Student: Here are the target, a DUF6306 domain-containing protein from a Desulfobacteraceae bacterium, and a starting nanobody.

Target: MSKIDTNTFLDFYNMLLEAERAGVTVLSEMNKQVGDQRLKPILEKFLRDEGVNCRILVSLIHDLNAEPSDKTGAFVDKIRALDNLDEKIQLLIRGQEWVARKIREFQSHLPAGSAFLFMDAIKVQHEENVDTLKKYFNR

Nanobody: QVQLQESGGGLVQPGGSLRLSCAASGSISSIYFMGWYRQPPGKQREWVATISRKSIGLYADSVKGRFAISRDNAKNTVYLQMNDLKPEDTAVYYCNANPFADDSWGQGTQVTVSS

How do they sit together?

Tutor: The structures and binding effects here all come from computation, with nothing measured. Numbering is sequential along each chain, not by an antibody scheme. The site is mostly helical. In the binder's CDR1, Tyr32 hydrogen-bonds to target Glu18, and Phe33 lies against target Thr8, Asp11, Phe12, Met15 and Phe106. In CDR2, Arg53 forms a salt bridge with target Asp11, while Leu58 meets target Ile4, Phe106 and His109. CDR3 reaches target Phe75, and framework Tyr37 and Trp47 contact target Glu105. This is our first template, the design that variants are built on and compared with.

Student: What happens with binder Leu58 to Phe and Asp102 to Tyr?

Tutor: Predicted binding is greatly reduced. Leu58 has largely nonpolar neighbours, while Asp102 only grazes target Lys78. Both replacements are bulkier, but the variant cannot be placed reliably, so crowding is only a guess.

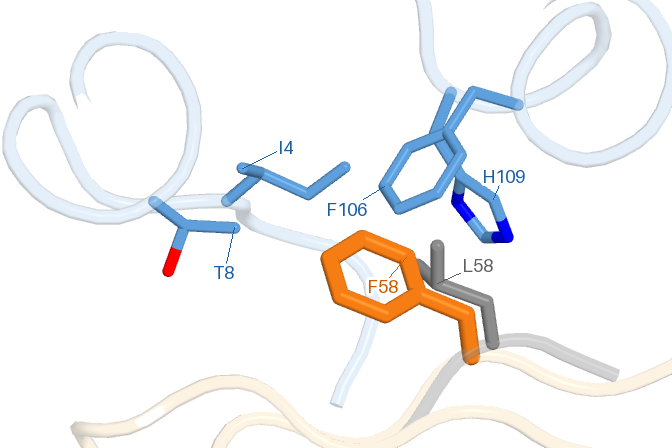
Leu58 to Phe near target Ile4, Phe106 and His109, with the old side chain gray, the new one orange and target residues blue. Each close-up shows one of several predicted models, with close polar atoms joined by dashes; the text follows the consensus of the predictions, so the two can differ.

Student: And Tyr32 to Ser with Ser52 to Asp?

Tutor: That is a large predicted loss, with no dependable structure. Serine probably cannot span target Asp11, Asn14, Met15 and Glu18 as tyrosine does. Binder Ser52 hydrogen-bonds to target Thr8, and aspartate there would add negative charge to an already acidic region. Either could be responsible.

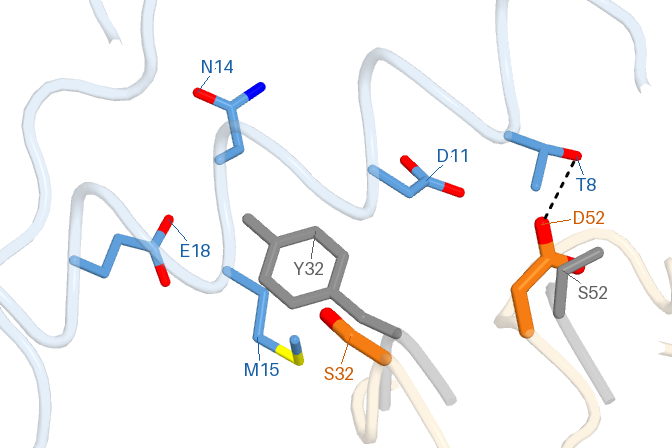
Tyr32 to Ser and Ser52 to Asp, with target Thr8, Asp11 and Glu18.

Student: What about Tyr32 to Arg with Ala101 to Gly?

Tutor: The modelled interface improves, and this becomes the template. Where tyrosine offers a hydrogen bond to target Glu18, arginine forms salt bridges with both Glu18 and Asp11. Gly101 gives up alanine's contact with target Phe75, while binder Ile56 gains contact with target Ile4 and binder Asp103 bonds to target Trp98. Charge pairing is a plausible cause, though the mutations are not separated.

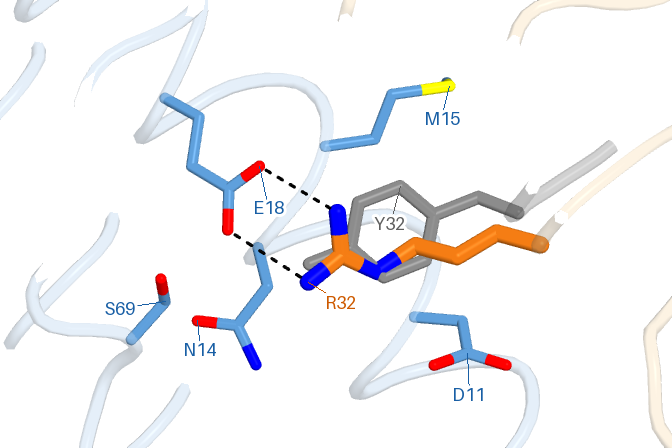
Tyr32 to Arg beside target Asp11, Asn14 and Glu18.

Student: How do Arg32 to Met and Asn98 to Met fare?

Tutor: They are predicted to weaken binding severely, leaving the placement uncertain. Methionine is long but uncharged, so it cannot reproduce arginine's salt bridges. The other mutation puts a larger, nonpolar side chain where binder Asn98 rests against target Trp98 and Lys102.

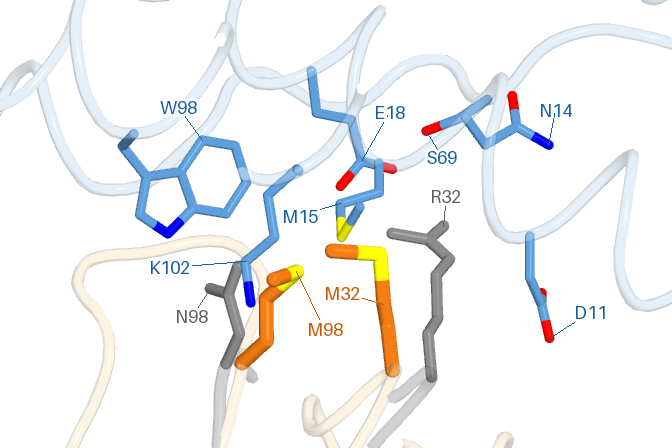
Arg32 to Met and Asn98 to Met laid onto the template's pose, with target Asp11, Glu18, Trp98 and Lys102.

Student: Suppose Asn98 goes to Ser and Phe100 to Val.

Tutor: Predicted binding is improved, and both are carried forward. Binder Ser98 stays against target Trp98 and adds a hydrogen bond to target Lys102. Phe100 offers a backbone hydrogen bond with target Ala74, whereas Val100 nestles among target Met15, Glu18, Ala19 and Gly73. Smaller side chains may let CDR3 seat more closely.

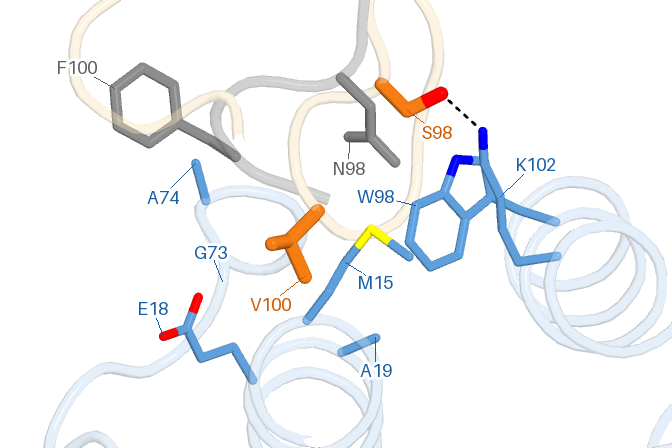
Phe100 to Val and Asn98 to Ser, with target Met15, Ala19, Trp98 and Lys102.

Student: What of Phe33 to Leu, Arg53 to Ile and Asp103 to Asn?

Tutor: The modelled interface deteriorates badly, and no trustworthy arrangement emerges. Leucine replaces the ring lying against target Phe12, Met15 and Phe106. The other mutations remove the charges that pair binder Arg53 with target Asp11 and binder Asp103 with target Arg101. The blame cannot be divided.

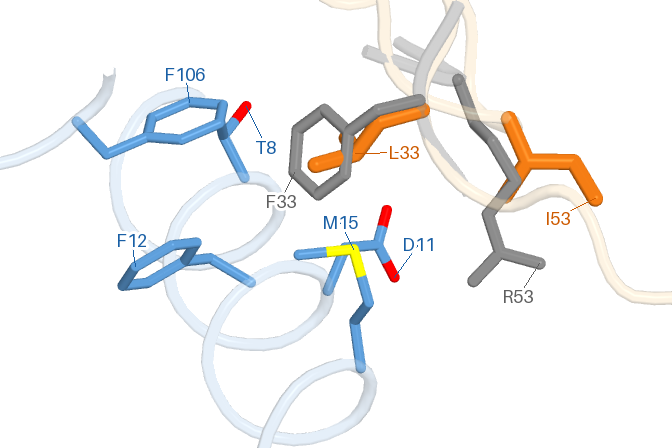
Phe33 to Leu and Arg53 to Ile, with target Asp11, Phe12, Met15 and Phe106.

Student: And Phe33 to Ser, Tyr59 to Lys and Val100 to Phe?

Tutor: Predicted binding falls steeply, again without a reliable structure. Binder Tyr59 only brushes target His109, and earlier templates accommodate Phe100, although it displaces valine's close contacts. That leaves suspicion mainly on Ser33, which is too small and polar to cover the ring's hydrophobic patch.

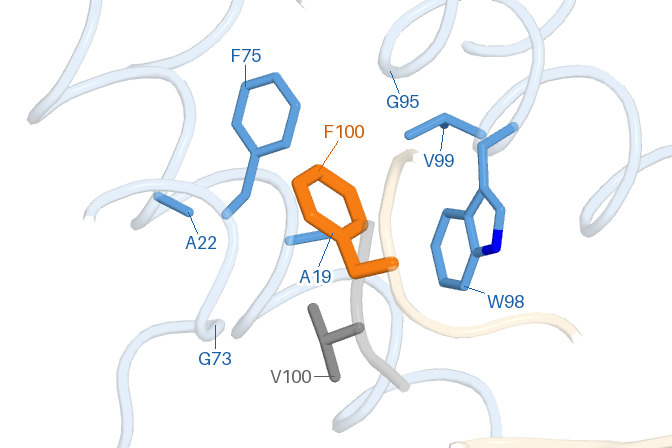
Val100 to Phe among target Ala19, Gly73, Phe75 and Trp98.

Student: What do Arg53 to Ile, Leu58 to Tyr and Ser98 to Asn do?

Tutor: They are predicted to diminish binding. Ile53 loses the salt bridge to target Asp11, and Asn98 loses the hydrogen bond to target Lys102. Tyr58 keeps leucine's neighbours, but elsewhere binder Phe33, Ser52 and Lys54 lose contact with target Phe106, Thr8 and Asn7, respectively.

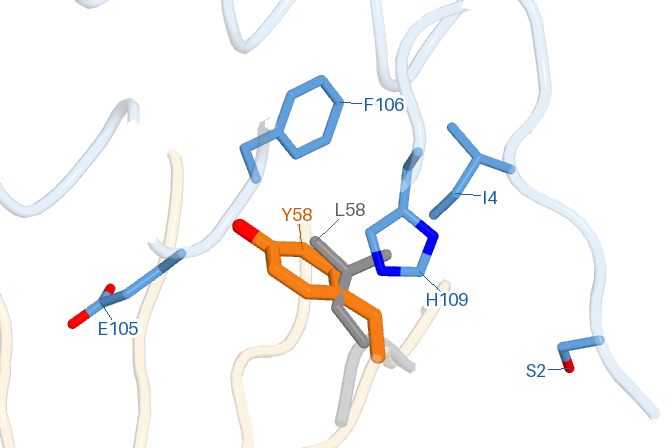
Leu58 to Tyr beside target Ile4, Phe106 and His109.

Student: How about Gly57 to Ala with Asp103 to Pro?

Tutor: Predicted binding is essentially unchanged, so the template stays. The nanobody sits differently, however. Ala57 lacks glycine's faint contact with target Ser2, and Pro103 lies against target Ala115 and Phe116 instead of pairing with Arg101. This says little about whether aspartate is dispensable in the original arrangement.

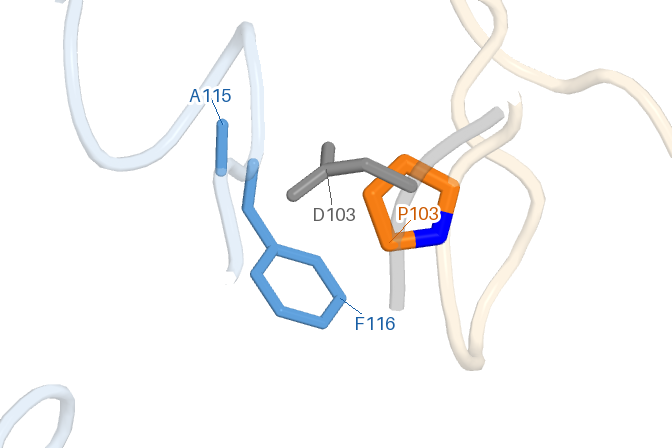
Asp103 to Pro near target Ala115 and Phe116, with the old binder laid onto the new pose.

Student: And Asp102 to Glu with Asp103 to Ser?

Tutor: A large predicted loss follows. Binder Glu102 preserves aspartate's salt bridge to target Lys78 and backbone hydrogen bond to target Trp98. Ser103, though, trades the salt bridge with target Arg101 for a hydrogen bond. That suggests the charge matters in this pose, although a cost from the longer glutamate remains possible.

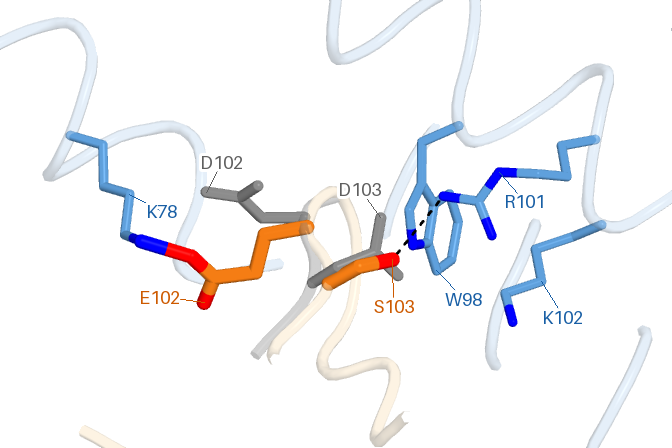
Asp102 to Glu and Asp103 to Ser, with target Lys78, Trp98 and Arg101.

Student: What does Leu58 to Lys do alone?

Tutor: It is predicted to weaken binding drastically, and the nanobody has no well-defined position. This time one mutation is responsible. Leucine sits among target Ile4, Phe106 and His109, where a charged tip would probably shed water without finding a partner.

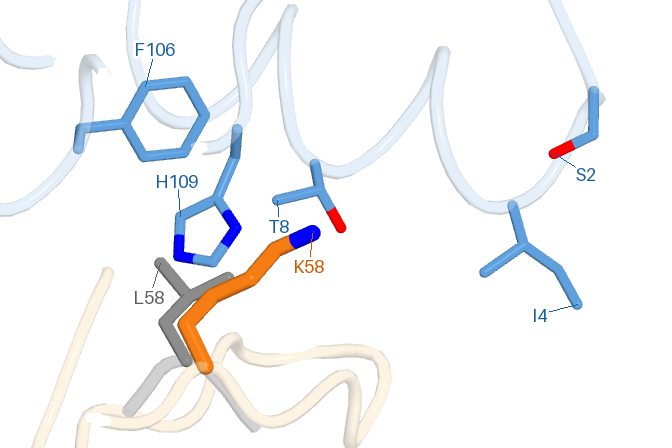
Leu58 to Lys near target Ile4, Phe106 and His109.

Student: And Pro99 to Arg?

Tutor: That is predicted to boost binding, giving a new template. Proline hardly reaches target Trp98, while arginine comes near target Lys78, a like charge. Binder Asn96 gains a hydrogen bond to target Lys102 and binder Asp103 settles against Trp98, but binder Arg32 and Phe33 lose target Asp11 and Thr8, respectively. These contacts do not readily explain the gain. Removing proline may free the loop's backbone.

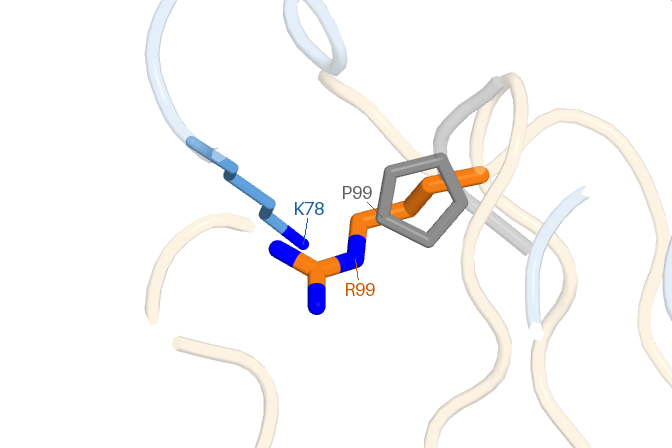
Pro99 to Arg beside target Lys78.

Student: What comes of Met34 to Leu, Lys54 to Ser and Ile56 to Val?

Tutor: They bring a predicted gain, and all enter the template. Lys54 and Ile56 only skim the target, whereas Ser54 hydrogen-bonds to target Asp5 and Thr8, and Val56 rests on target Ile4. Position 34 has no lasting contact either way. Binder Tyr37 gains a bond to target Arg101, while the new contacts of Asn96 and Asp103 lapse. Shorter CDR2 side chains may fit better, but no mutation earns individual credit.

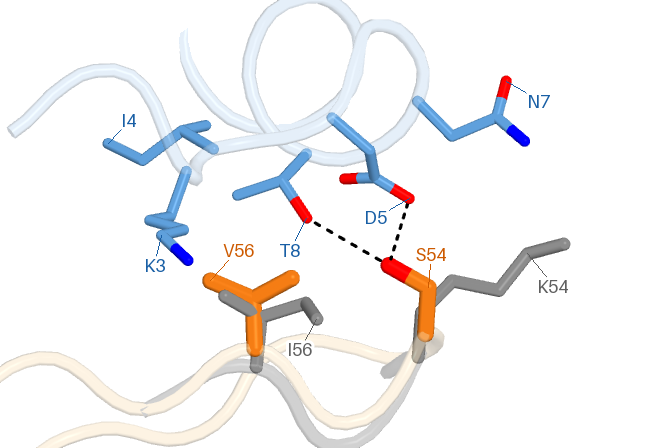
Ile56 to Val and Lys54 to Ser, with target Ile4, Asp5 and Thr8.

Student: What about Asn96 to Arg?

Tutor: Predicted binding is sharply reduced, with no credible placement. Binder Asn96 sits just within reach of target Lys102. A long, positive side chain there may be crowded, or repelled by Lys102 and neighbouring Arg101.

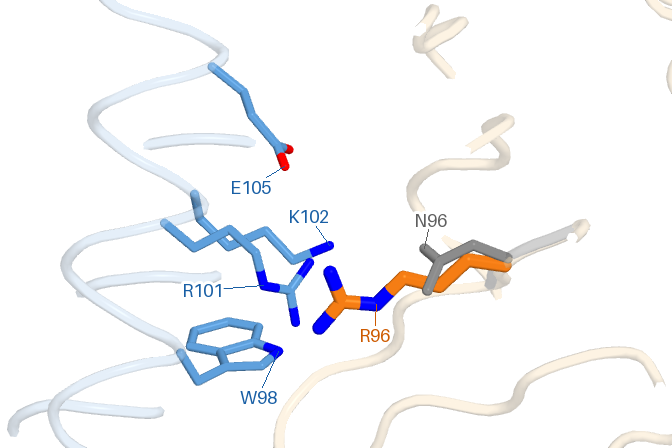
Arg replacing Asn96, laid onto the template's pose near target Arg101, Lys102 and Glu105.

Student: And Arg32 to Lys with Leu58 to Asp?

Tutor: The modelled interface deteriorates greatly. In this template Arg32 again bridges target Asp11 and Glu18, but lysine, with its smaller charged group, keeps only Glu18 of that pair. Asp58 hydrogen-bonds to target His109 yet abandons Ile4 and Phe106. Both changes could contribute.

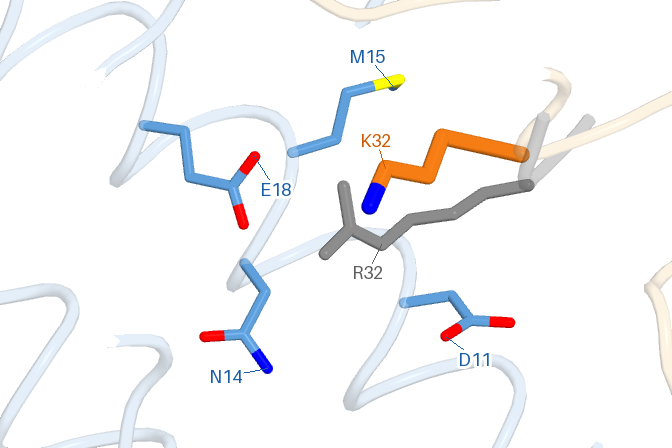
Arg32 to Lys beside target Asp11, Met15 and Glu18.

Student: How does Phe33 to Trp fare?

Tutor: It is predicted to diminish binding. Tryptophan keeps target Phe12 and Met15 and reaches Phe106, which Phe33 no longer contacts in this template, but loses Thr8 and Asp11. The larger ring seems to fit less well.

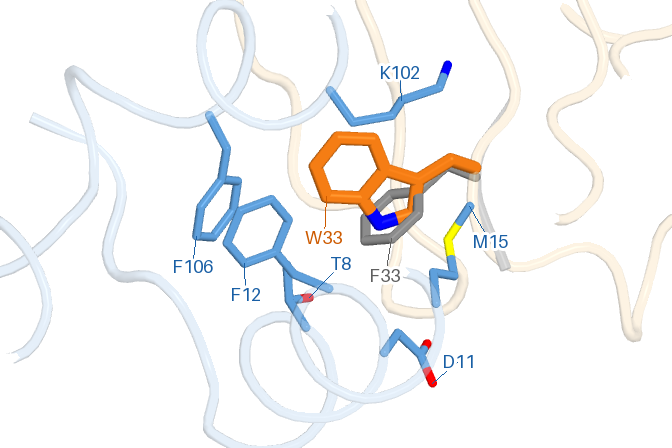
Phe33 to Trp among target Thr8, Asp11, Phe12, Met15 and Phe106.

Student: What about Arg32 to Tyr with Leu58 to Asn?

Tutor: Predicted binding is reduced. Tyr32 stays against target Asp11 and Met15, but a hydrogen bond to Glu18 replaces the salt bridges. Asn58 bonds to target Ser108 and the backbone of Glu105 while losing Ile4 and Phe106. The new polar contacts apparently do not make up for the combined losses.

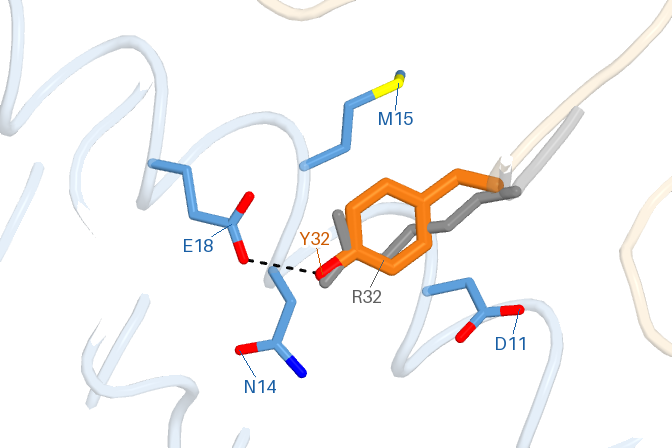
Arg32 to Tyr beside target Asp11, Met15 and Glu18.

Student: And Ile31 to Phe with Val100 to Tyr?

Tutor: That is a predicted loss. Neither residue at binder position 31 holds a contact. Tyr100 hydrogen-bonds to target Lys71 and the backbone of Ala74, but leaves valine's niche by Met15 and Ala19, which is the likelier cause.

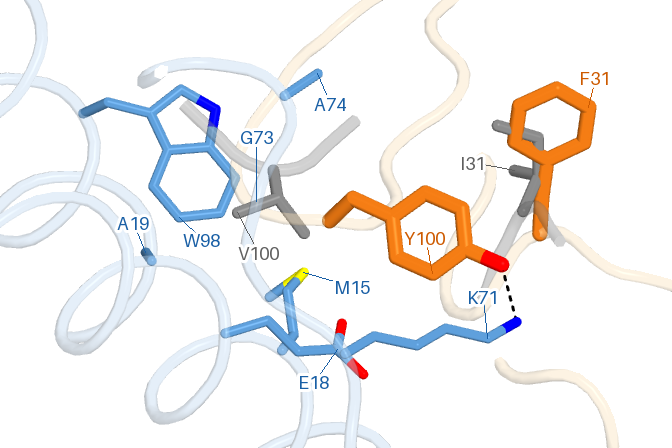
Val100 to Tyr and Ile31 to Phe, with target Met15, Ala19, Lys71 and Ala74.

Student: Which design comes out best?

Tutor: The template carrying Arg32, Leu34, Ser54, Val56, Ser98, Arg99, Val100 and Gly101. Its predicted binding is greatly improved over the start, and its interface is modelled with confidence.

Its sequence: QVQLQESGGGLVQPGGSLRLSCAASGSISSIRFLGWYRQPPGKQREWVATISRSSVGLYADSVKGRFAISRDNAKNTVYLQMNDLKPEDTAVYYCNASRVGDDSWGQGTQVTVSS

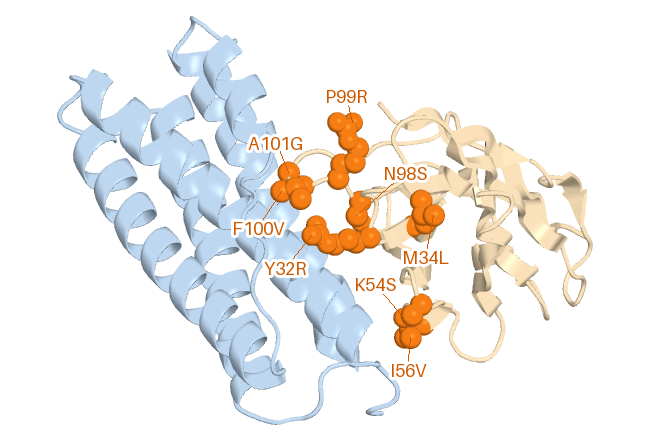
The final complex, with the target pale blue, the binder pale orange and side chains that differ from the start as orange spheres.

Student: So what does this target want from a binder?

Tutor: The predictions favor matched charges around snug hydrophobic contacts. Binder Arg32 and Arg53 serve the acidic patch of target Asp11 and Glu18, while binder Asp102 and Asp103 serve target Lys78, Arg101 and Lys102. Binder Phe33 covers target Phe12 and Met15, Leu58 and Val56 meet target Ile4, and Val100 fits by target Ala19. Serines at binder 52, 54 and 98 supply short-range hydrogen bonds, and framework Tyr37 and Trp47 hold target Glu105.

Single mutations argue against lysine at binder 58, arginine at 96 and tryptophan at 33, and support arginine over proline at 99, for unclear reasons. Less directly, the combined variants caution against giving up arginine at 32, shrinking 33, making 58 polar or aromatic, putting a ring at 100, or neutralizing 103 in this pose.